Engineer: The target is a DUF1016 N-terminal domain-containing protein from an unclassified Wolbachia: MDIATSLLGDISNLIDRAKNHLATHFNSTLVLLNWEIGFRIDQDILKHKRADYGKRIISQLAKELQIKYGRGFDRASLFRMVQFSKFFPDQEIVATLSQQLSWSHFVEIITISDDLKRSYYLEMCRIELAIFS

The starting design is a 93-residue minibinder: MSELRRIFRYVLRRFRRSKRELSSEELFLVVAFAVVALAMLDDGVSLEEFLRVGRRKFERRARRLGISPEREEELYEAVSEGVERVWEAERRR

Structure prediction before any mutation:
């Protein structure tokens, strides 16, 4: 009895660890790919072009990438990758964090940053009105 | 070395000795706070003003993630101290 139950546990742990390792590696690769795409778009297009012209180039790029690689490279996704590279300019820290954080986590961090900034400015306005009232 | 890396290394050092590693959700919370802090530093916001609003948002998000109040306080102390150290370094320049 005990050895069959223990062996099941041990084998289950081995399988789960292998699955987790593969998922982590895939996630880290995806995050770093998205970072590099965003970095290259920012570097090669947005820093050298007017905003409206750059947006048109990104839209065309998204169209062509979707033809080659399918969904996941629409204009909104590419722009989000650009935001990501600007929020996290240090690729080494991205590589480290991607061992535990998914692409969805990084997207949410960008959103949280916008929300916290908004909340700060609203709080400062409220405090100033209270002081001068 | 980037300011985010310095904050992250400080936080990790605080938790390495206790053998209480950060979960993915806890790491997410810490990184989000640090990124916003650095962005607002660049905007010229004082540390005291940032921490006032940031403290409340950090606590609320931790609760939403299911992090206990005791653990939340521990995480906040670590990341806020990391931010303070980077803030002090910026003022000396």
């Amino acid at each position: 009895m005990d050895i069959a139950t223990s062996l099941l546990g041990d084998i289950s742990n081995l399988i789960d660890r292998a699955k987790n390792h593969l998922a982590t590696h895939f996630n880290s690769t995806l995050v770093l790919l998205n970072w590099e795409i965003g970095f290259r778009i920012d570097q090669d297009i947005l820093k050298h072009k007017r905003a409206d012209y750059g947006k048109r180039i990104i839209s065309q790029l998204a169209k062509e990438l979707q033809i080659k690689y399918g969904r996941g490279f629409d204009r909104a996704s590419l722009f989000r990758m650009v935001q990501f590279s600007k929020f996290f300019p240090d690729q080494e820290i991205v590589a480290t964090l991607s061992q535990q954080l998914s692409w969805s986590h990084f997207v949410e961090i960008i959103t949280i940053s916008d929300d916290l900034k908004r909340s700060y400015y609203l709080e400062m306005c409220r405090i100033e009105l209270a002081i001068f009232s | 070395m980037s300011e985010l890396r310095r904050i992250f290394r400080y936080v990790l050092r605080r938790f390495r000795r206790s053998k209480r590693e950060l979960s993915s959700e806890e790491l997410f919370l810490v990184v989000a706070f640090a990124v916003v802090a650095l962005a607002m530093l660049d905007d010229g916001v004082s540390l005291e003003e940032f921490l006032r609003v940031g403290r409340r948002k950090f606590e609320r998000r931790a609760r939403r993630l299911g992090i206990s109040p005791e653990r939340e306080e521990e995480l906040y102390e670590a990341v806020s101290e990391g931010v303070e150290r980077v803030w002090e370094a910026e003022r000396r320049r």

How does it sit?

Analyst: Its second helix lays Leu27, Phe28, Val31 and Val35 across a hydrophobic target patch including Phe88, Leu97, Leu101 and Ile109, then runs on toward the target's Lys117, Tyr120 and Tyr121. The first and third helices add flanking contacts. All structures and binding outcomes here are computed, not measured.

Engineer: What does L22N+A32P+F50L do in the first round?

Analyst: It gives a predicted loss. Binder Asn22 keeps the backbone hydrogen bond to target Gln100, and binder Leu50 settles against target Tyr120. Position 32 shifts from the target's Ile109 and Ile112 to Ile112 and Ser113. Proline may distort the central helix, though its effect is not isolated.

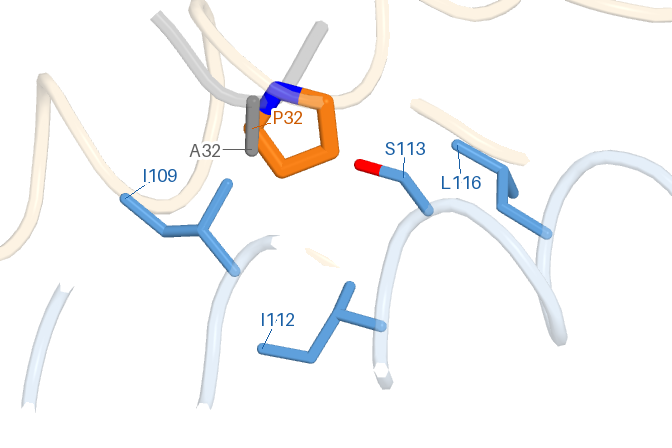
A32P beside target Ile109, Ile112 and Ser113, with the old side chain gray, the new one orange and target residues blue. The close-ups each come from a single predicted structure, whose polar contacts are dashed; some don't hold up in repeat predictions, and the text doesn't count them.

Engineer: And L27I+F28Y+V31A?

Analyst: That comes out far behind the start in the prediction, with no reliable placement. The original side chains cover target Phe88, Leu97, Leu101 and Ile109, so reshaping two and shrinking the third probably spoils the central packing.

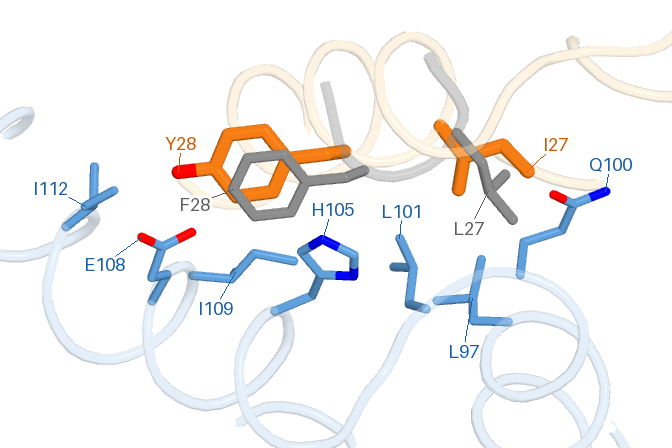
F28Y and L27I with target Leu97, Leu101, His105 and Ile109.

Engineer: What about L27Q+V45S?

Analyst: It is predicted to bind far worse, and its position is uncertain. The binder's Leu27 lies against target Leu97 and Leu101, and its loop residue Val45 against target Tyr120. Polar replacements presumably suit those surfaces poorly.

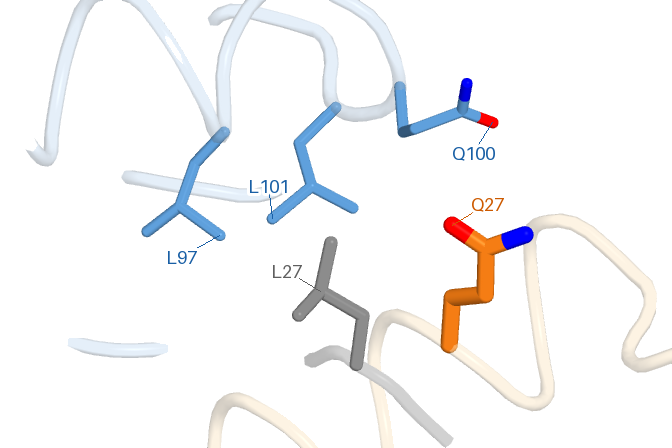
L27Q with target Leu97, Gln100 and Leu101.

Engineer: How does A32F+A39S+K57E fare?

Analyst: The modelled interface improves, and this becomes the reference. On the binder's second helix, Ala39 only grazes target Lys117, whereas serine packs against it and forms a hydrogen bond. Binder Phe32 keeps target Ile112 but drops Ile109, and binder Glu57 rests on target Leu116 as lysine does. The new hydrogen bond may help, but no single change can take the credit.

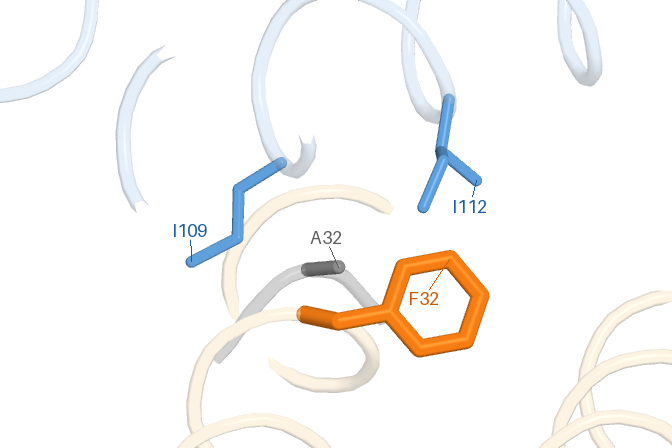
A32F with target Ile109 and Ile112.

Engineer: Building on that, F8W+S24N+F32E?

Analyst: A large predicted loss, without a dependable pose. In the reference, the binder's first-helix Phe8 covers target Ile93 and Leu97, its Ser24 bonds to the backbone of target Gln100, and its Phe32 meets target Ile112. Extra bulk at 8 or charge at 32 could upset that fit.

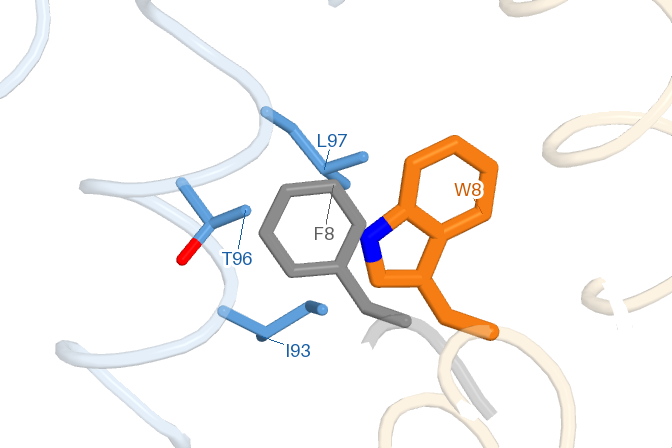
F8W with target Ile93, Thr96 and Leu97.

Engineer: What happens with L22S+L27T+V45F?

Analyst: It is expected to be a weaker binder. Binder Thr27 gains a hydrogen bond to target Gln100 while binder Ser22 loses one, and the threonine no longer reaches target Leu97. Binder Phe45 adds contact with target Tyr121, but binder Asp43 loses its bond to that tyrosine. The additions apparently do not repay the losses.

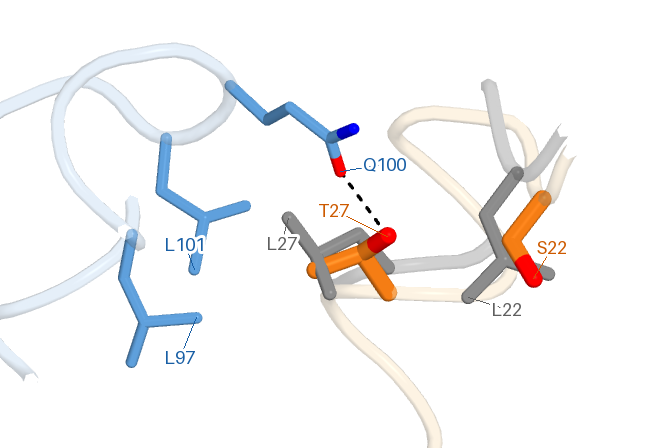
L27T and L22S with target Leu97, Gln100 and Leu101.

Engineer: And three aromatics, L22F+L27Y+F32Y?

Analyst: The modelled interface deteriorates sharply, leaving no trustworthy arrangement. Tyrosine may be too bulky and polar for the place binder Leu27 fills between target Leu97 and Leu101, though the other changes could contribute.

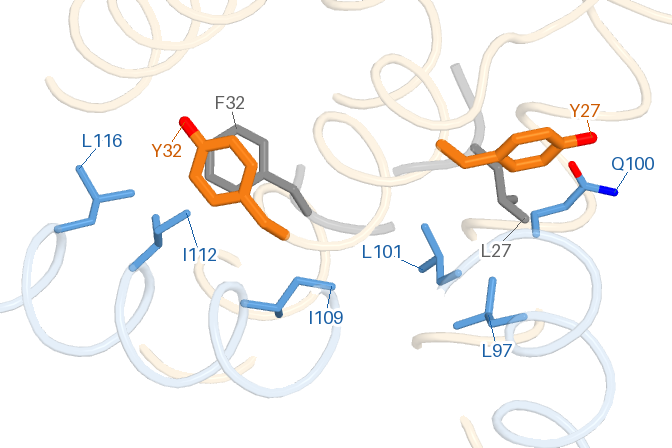
L27Y and F32Y with target Leu97, Leu101 and Ile112.

Engineer: Where does V31I+D43E+R61F land?

Analyst: Far behind in the prediction, with its contacts unresolved. The reference's Val31 is surrounded by target Phe88, Leu97, Leu101 and Ile109, perhaps leaving little room for isoleucine. Its Asp43 and Arg61 form salt bridges with target Lys117 and Glu108 respectively. Glutamate lengthens one partner, and phenylalanine removes the other's charge.

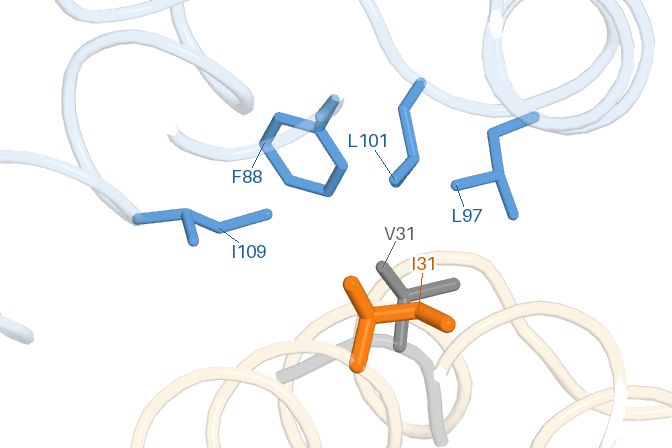
V31I amid target Phe88, Leu97, Leu101 and Ile109.

Engineer: What comes of F32Q+V36L?

Analyst: It is predicted to bind much worse. Binder Gln32 merely brushes target Ile112, where phenylalanine packs, and binder Leu36 keeps target Leu116 but loses Ser113. The binder's salt bridge to target Glu108 also goes. Lost hydrophobic cover at 32 is a plausible cause.

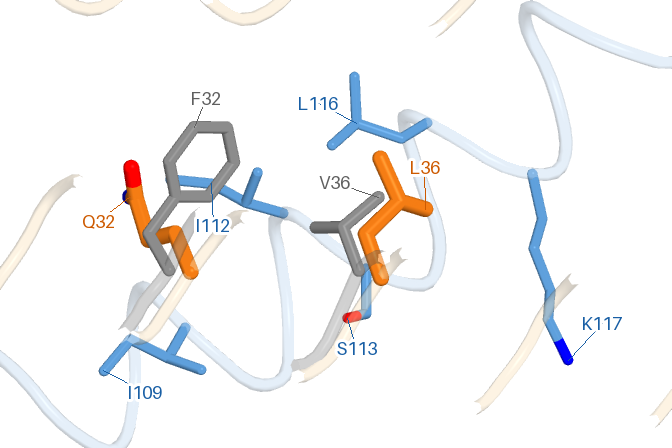
V36L and F32Q with target Ile112, Ser113 and Leu116.

Engineer: How about L22M+L27A?

Analyst: This round brings a predicted loss. Binder Met22 preserves the backbone bond to target Gln100, but binder Ala27 falls short of target Leu97 and Leu101, and binder Val31 loses target Phe88. Position 27 seems to need reach as well as hydrophobicity.

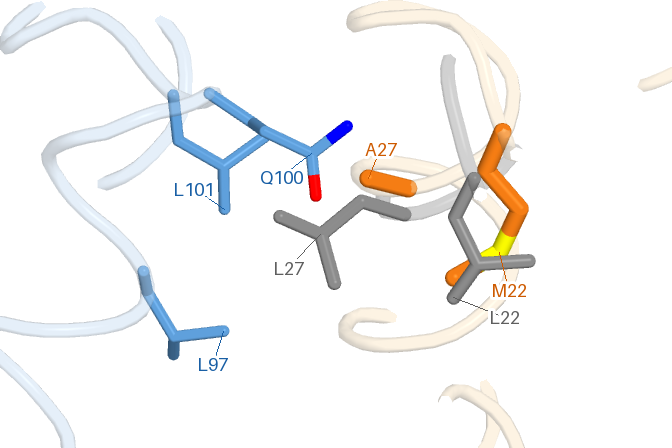
L27A and L22M with target Leu97, Gln100 and Leu101.

Engineer: And S23T+F28Y?

Analyst: It comes out behind in the prediction. Binder loop position 23 hardly meets the target either way. Binder Tyr28 keeps the ring's packing on target His105, Glu108 and Ile109 and adds a hydrogen bond to Glu108. However, binder Arg61 loses its bridge to that glutamate, possibly through competition, and hydrogen bonds to target Gln100 and Tyr121 disappear.

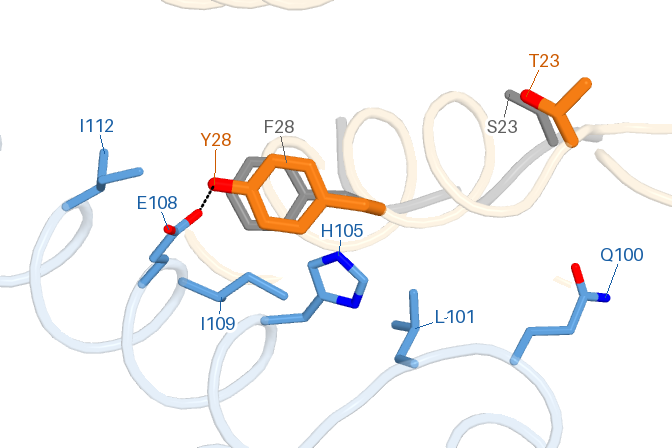
F28Y and S23T with target Gln100, His105, Glu108 and Ile109.

Engineer: What does M40K+E49R give?

Analyst: A much weaker binder is expected, with no settled pose. The reference's Met40 lies against target Lys117 and Tyr120, and its Glu49 hydrogen-bonds to that tyrosine. Added positive charge near the lysine may be repelled.

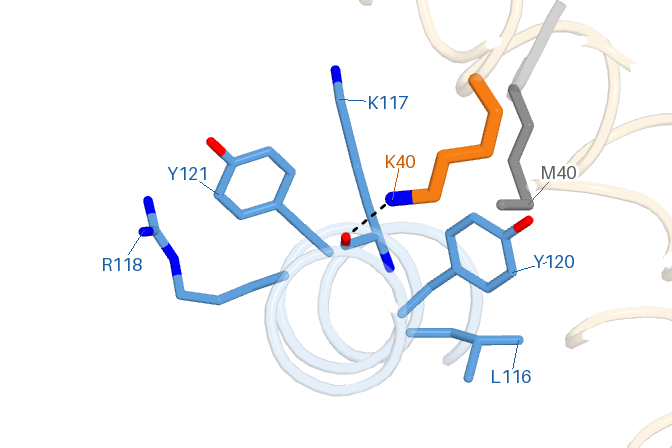
M40K with target Lys117, Arg118 and Tyr120.

Engineer: And M40D+R61Y?

Analyst: Another large predicted loss, again without a clear placement. Aspartate is short and charged, probably a poor substitute for methionine against target Tyr120. Tyrosine at 61, on the binder's third helix, cannot form the salt bridge to target Glu108.

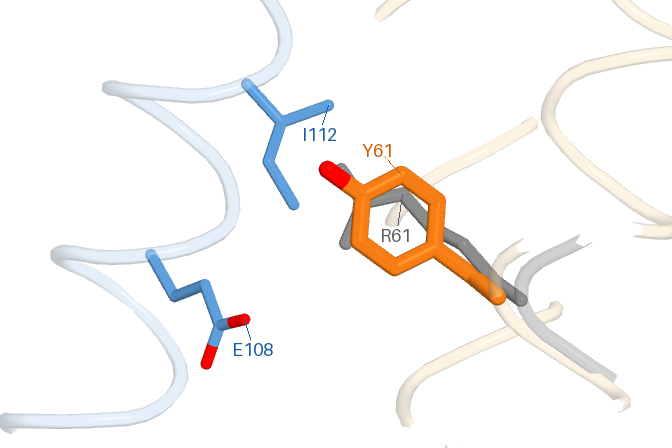
R61Y with target Glu108 and Ile112.

Engineer: How does F28Y+R61L compare?

Analyst: The modelled interface deteriorates. Binder Tyr28 again bonds to target Glu108, while binder Leu61 gives up both that residue and target Ile112. The binder's Arg64 takes over the salt bridge, but its Leu22 and Ser24 lose their hydrogen bonds to target Gln100, which may outweigh the additions.

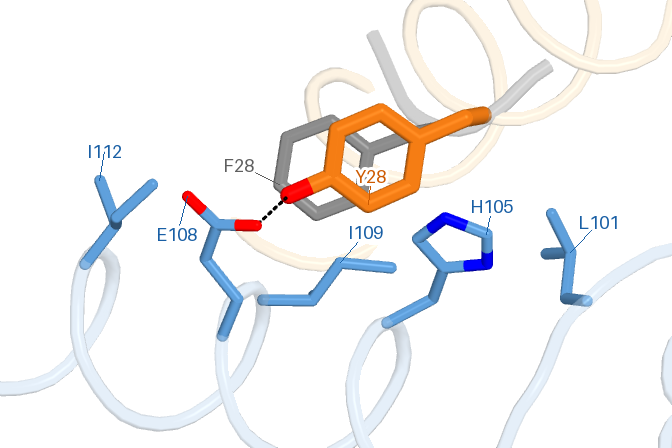
F28Y with target His105, Glu108 and Ile109.

Engineer: What about L27F+F28M?

Analyst: It is predicted to bind far worse and cannot be placed with confidence. Both residues remain hydrophobic, which suggests that shape matters too: leucine against target Leu97 and Leu101, and a flat ring against target His105 and Ile109.

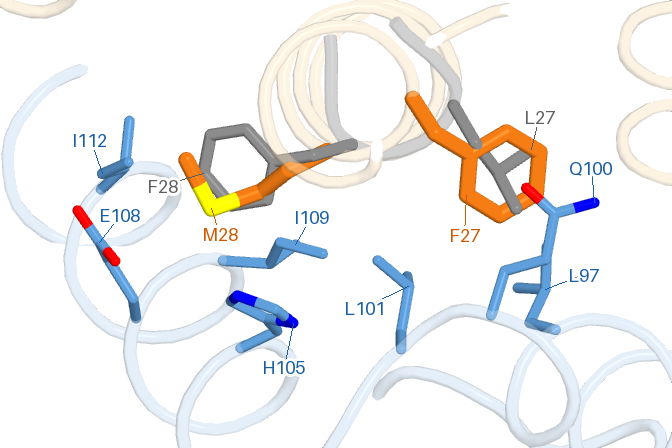
F28M and L27F with target Leu97, Leu101, His105 and Ile109.

Engineer: And F15M+V36L?

Analyst: It comes out ahead in the prediction and becomes the reference. Position 15, on the binder's first helix, has no lasting target contact before or after. Binder Leu36 meets target Ser113 and Leu116 just as valine does, and binder Arg61 loses its salt bridge, so the contacts do not explain the gain. The result does suggest that Gln32 is the liability in F32Q+V36L.

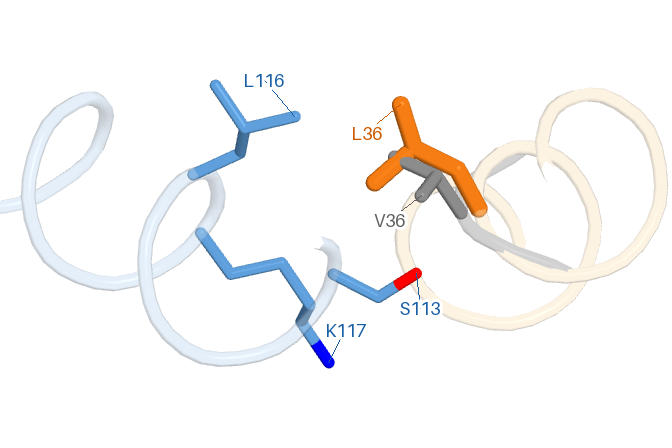
V36L with target Ser113, Leu116 and Lys117.

Engineer: From there, L27H+F28K+F32Y?

Analyst: The modelled interface deteriorates badly, and no convincing pose emerges. The reference residues cover target Leu97, Leu101, Ile109, Ile112 and Leu116. All three replacements are more polar, probably a mismatch for that hydrophobic stretch.

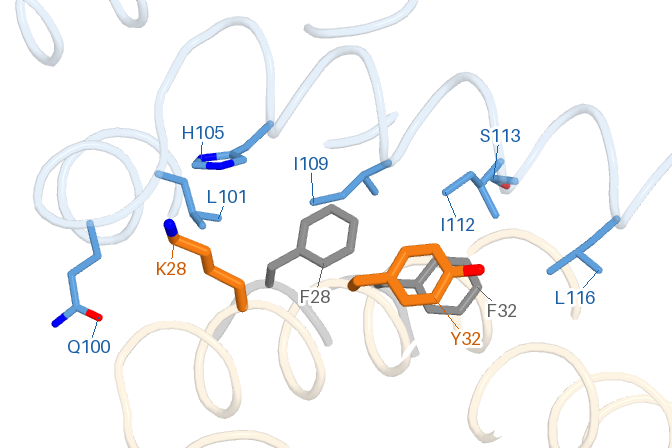
F32Y and F28K with target His105, Ile109, Ile112 and Leu116.

Engineer: What happens with R5Q+F28Y+D43N?

Analyst: It is expected to be a much weaker binder. Binder Gln5 keeps target Ile93 but loses arginine's salt bridges to target Asp90 and Glu92. Binder Asn43 still contacts target Tyr121 but loses the bridge to Lys117. The hydrogen bond from binder Tyr28 to target Glu108 apparently cannot offset losing charge pairs at both edges.

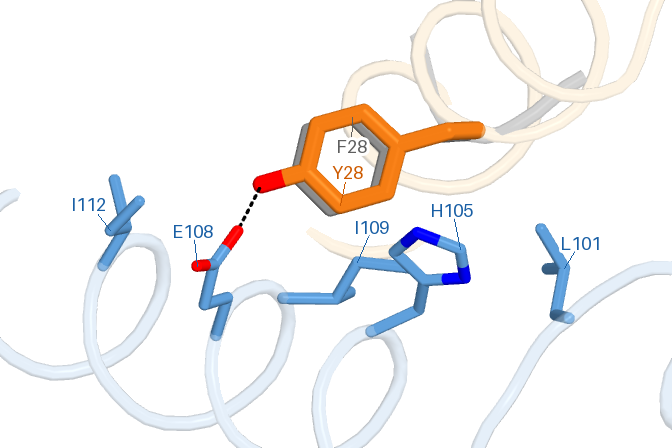
F28Y beside target His105, Glu108 and Ile109.

Engineer: Which design is best overall?

Analyst: The one carrying F15M+A32F+V36L+A39S+K57E, predicted to bind far better than the start, with a confidently modelled interface: MSELRRIFRYVLRRMRRSKRELSSEELFLVVFFAVLALSMLDDGVSLEEFLRVGRREFERRARRLGISPEREEELYEAVSEGVERVWEAERRR

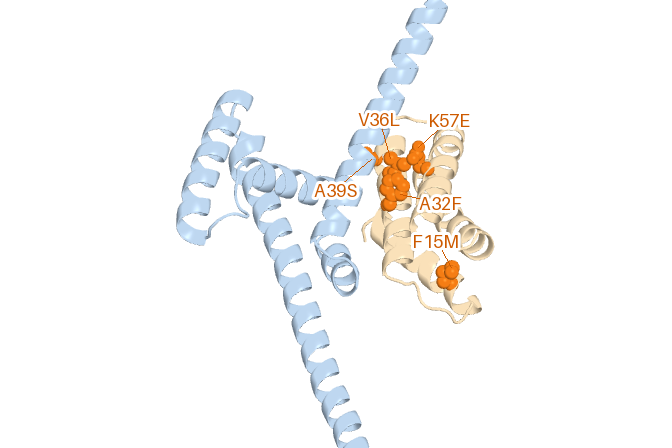
The final complex, with the target pale blue, the binder pale orange and side chains that differ from the start as orange spheres.

Engineer: So what does this target want from a binder?

Analyst: The predictions favor a helix with closely fitted hydrophobic side chains. The binder's Leu27, Phe28, Val31 and Val35 cover the target patch around Phe88, Leu97 and Ile109, supported by Leu4 and Phe8 from the first helix. Its Phe32, Leu36 and Met40 extend that cover over target Ile112, Leu116 and Tyr120. At the edges, the predictions favor complementary polar groups: binder Arg5 facing target Asp90 and Glu92, binder Ser39 and Asp43 facing target Lys117, and hydrogen bonds to target Gln100.

They disfavor designs that replace binder Leu27 or Phe28, resize Val31, put proline or polar residues at 32, add charge at 40, or neutralize Arg5 and Asp43. Because the changes come in groups, these preferences are inferences. An added hydrogen bond is no assurance of a predicted gain when existing contacts are lost with it.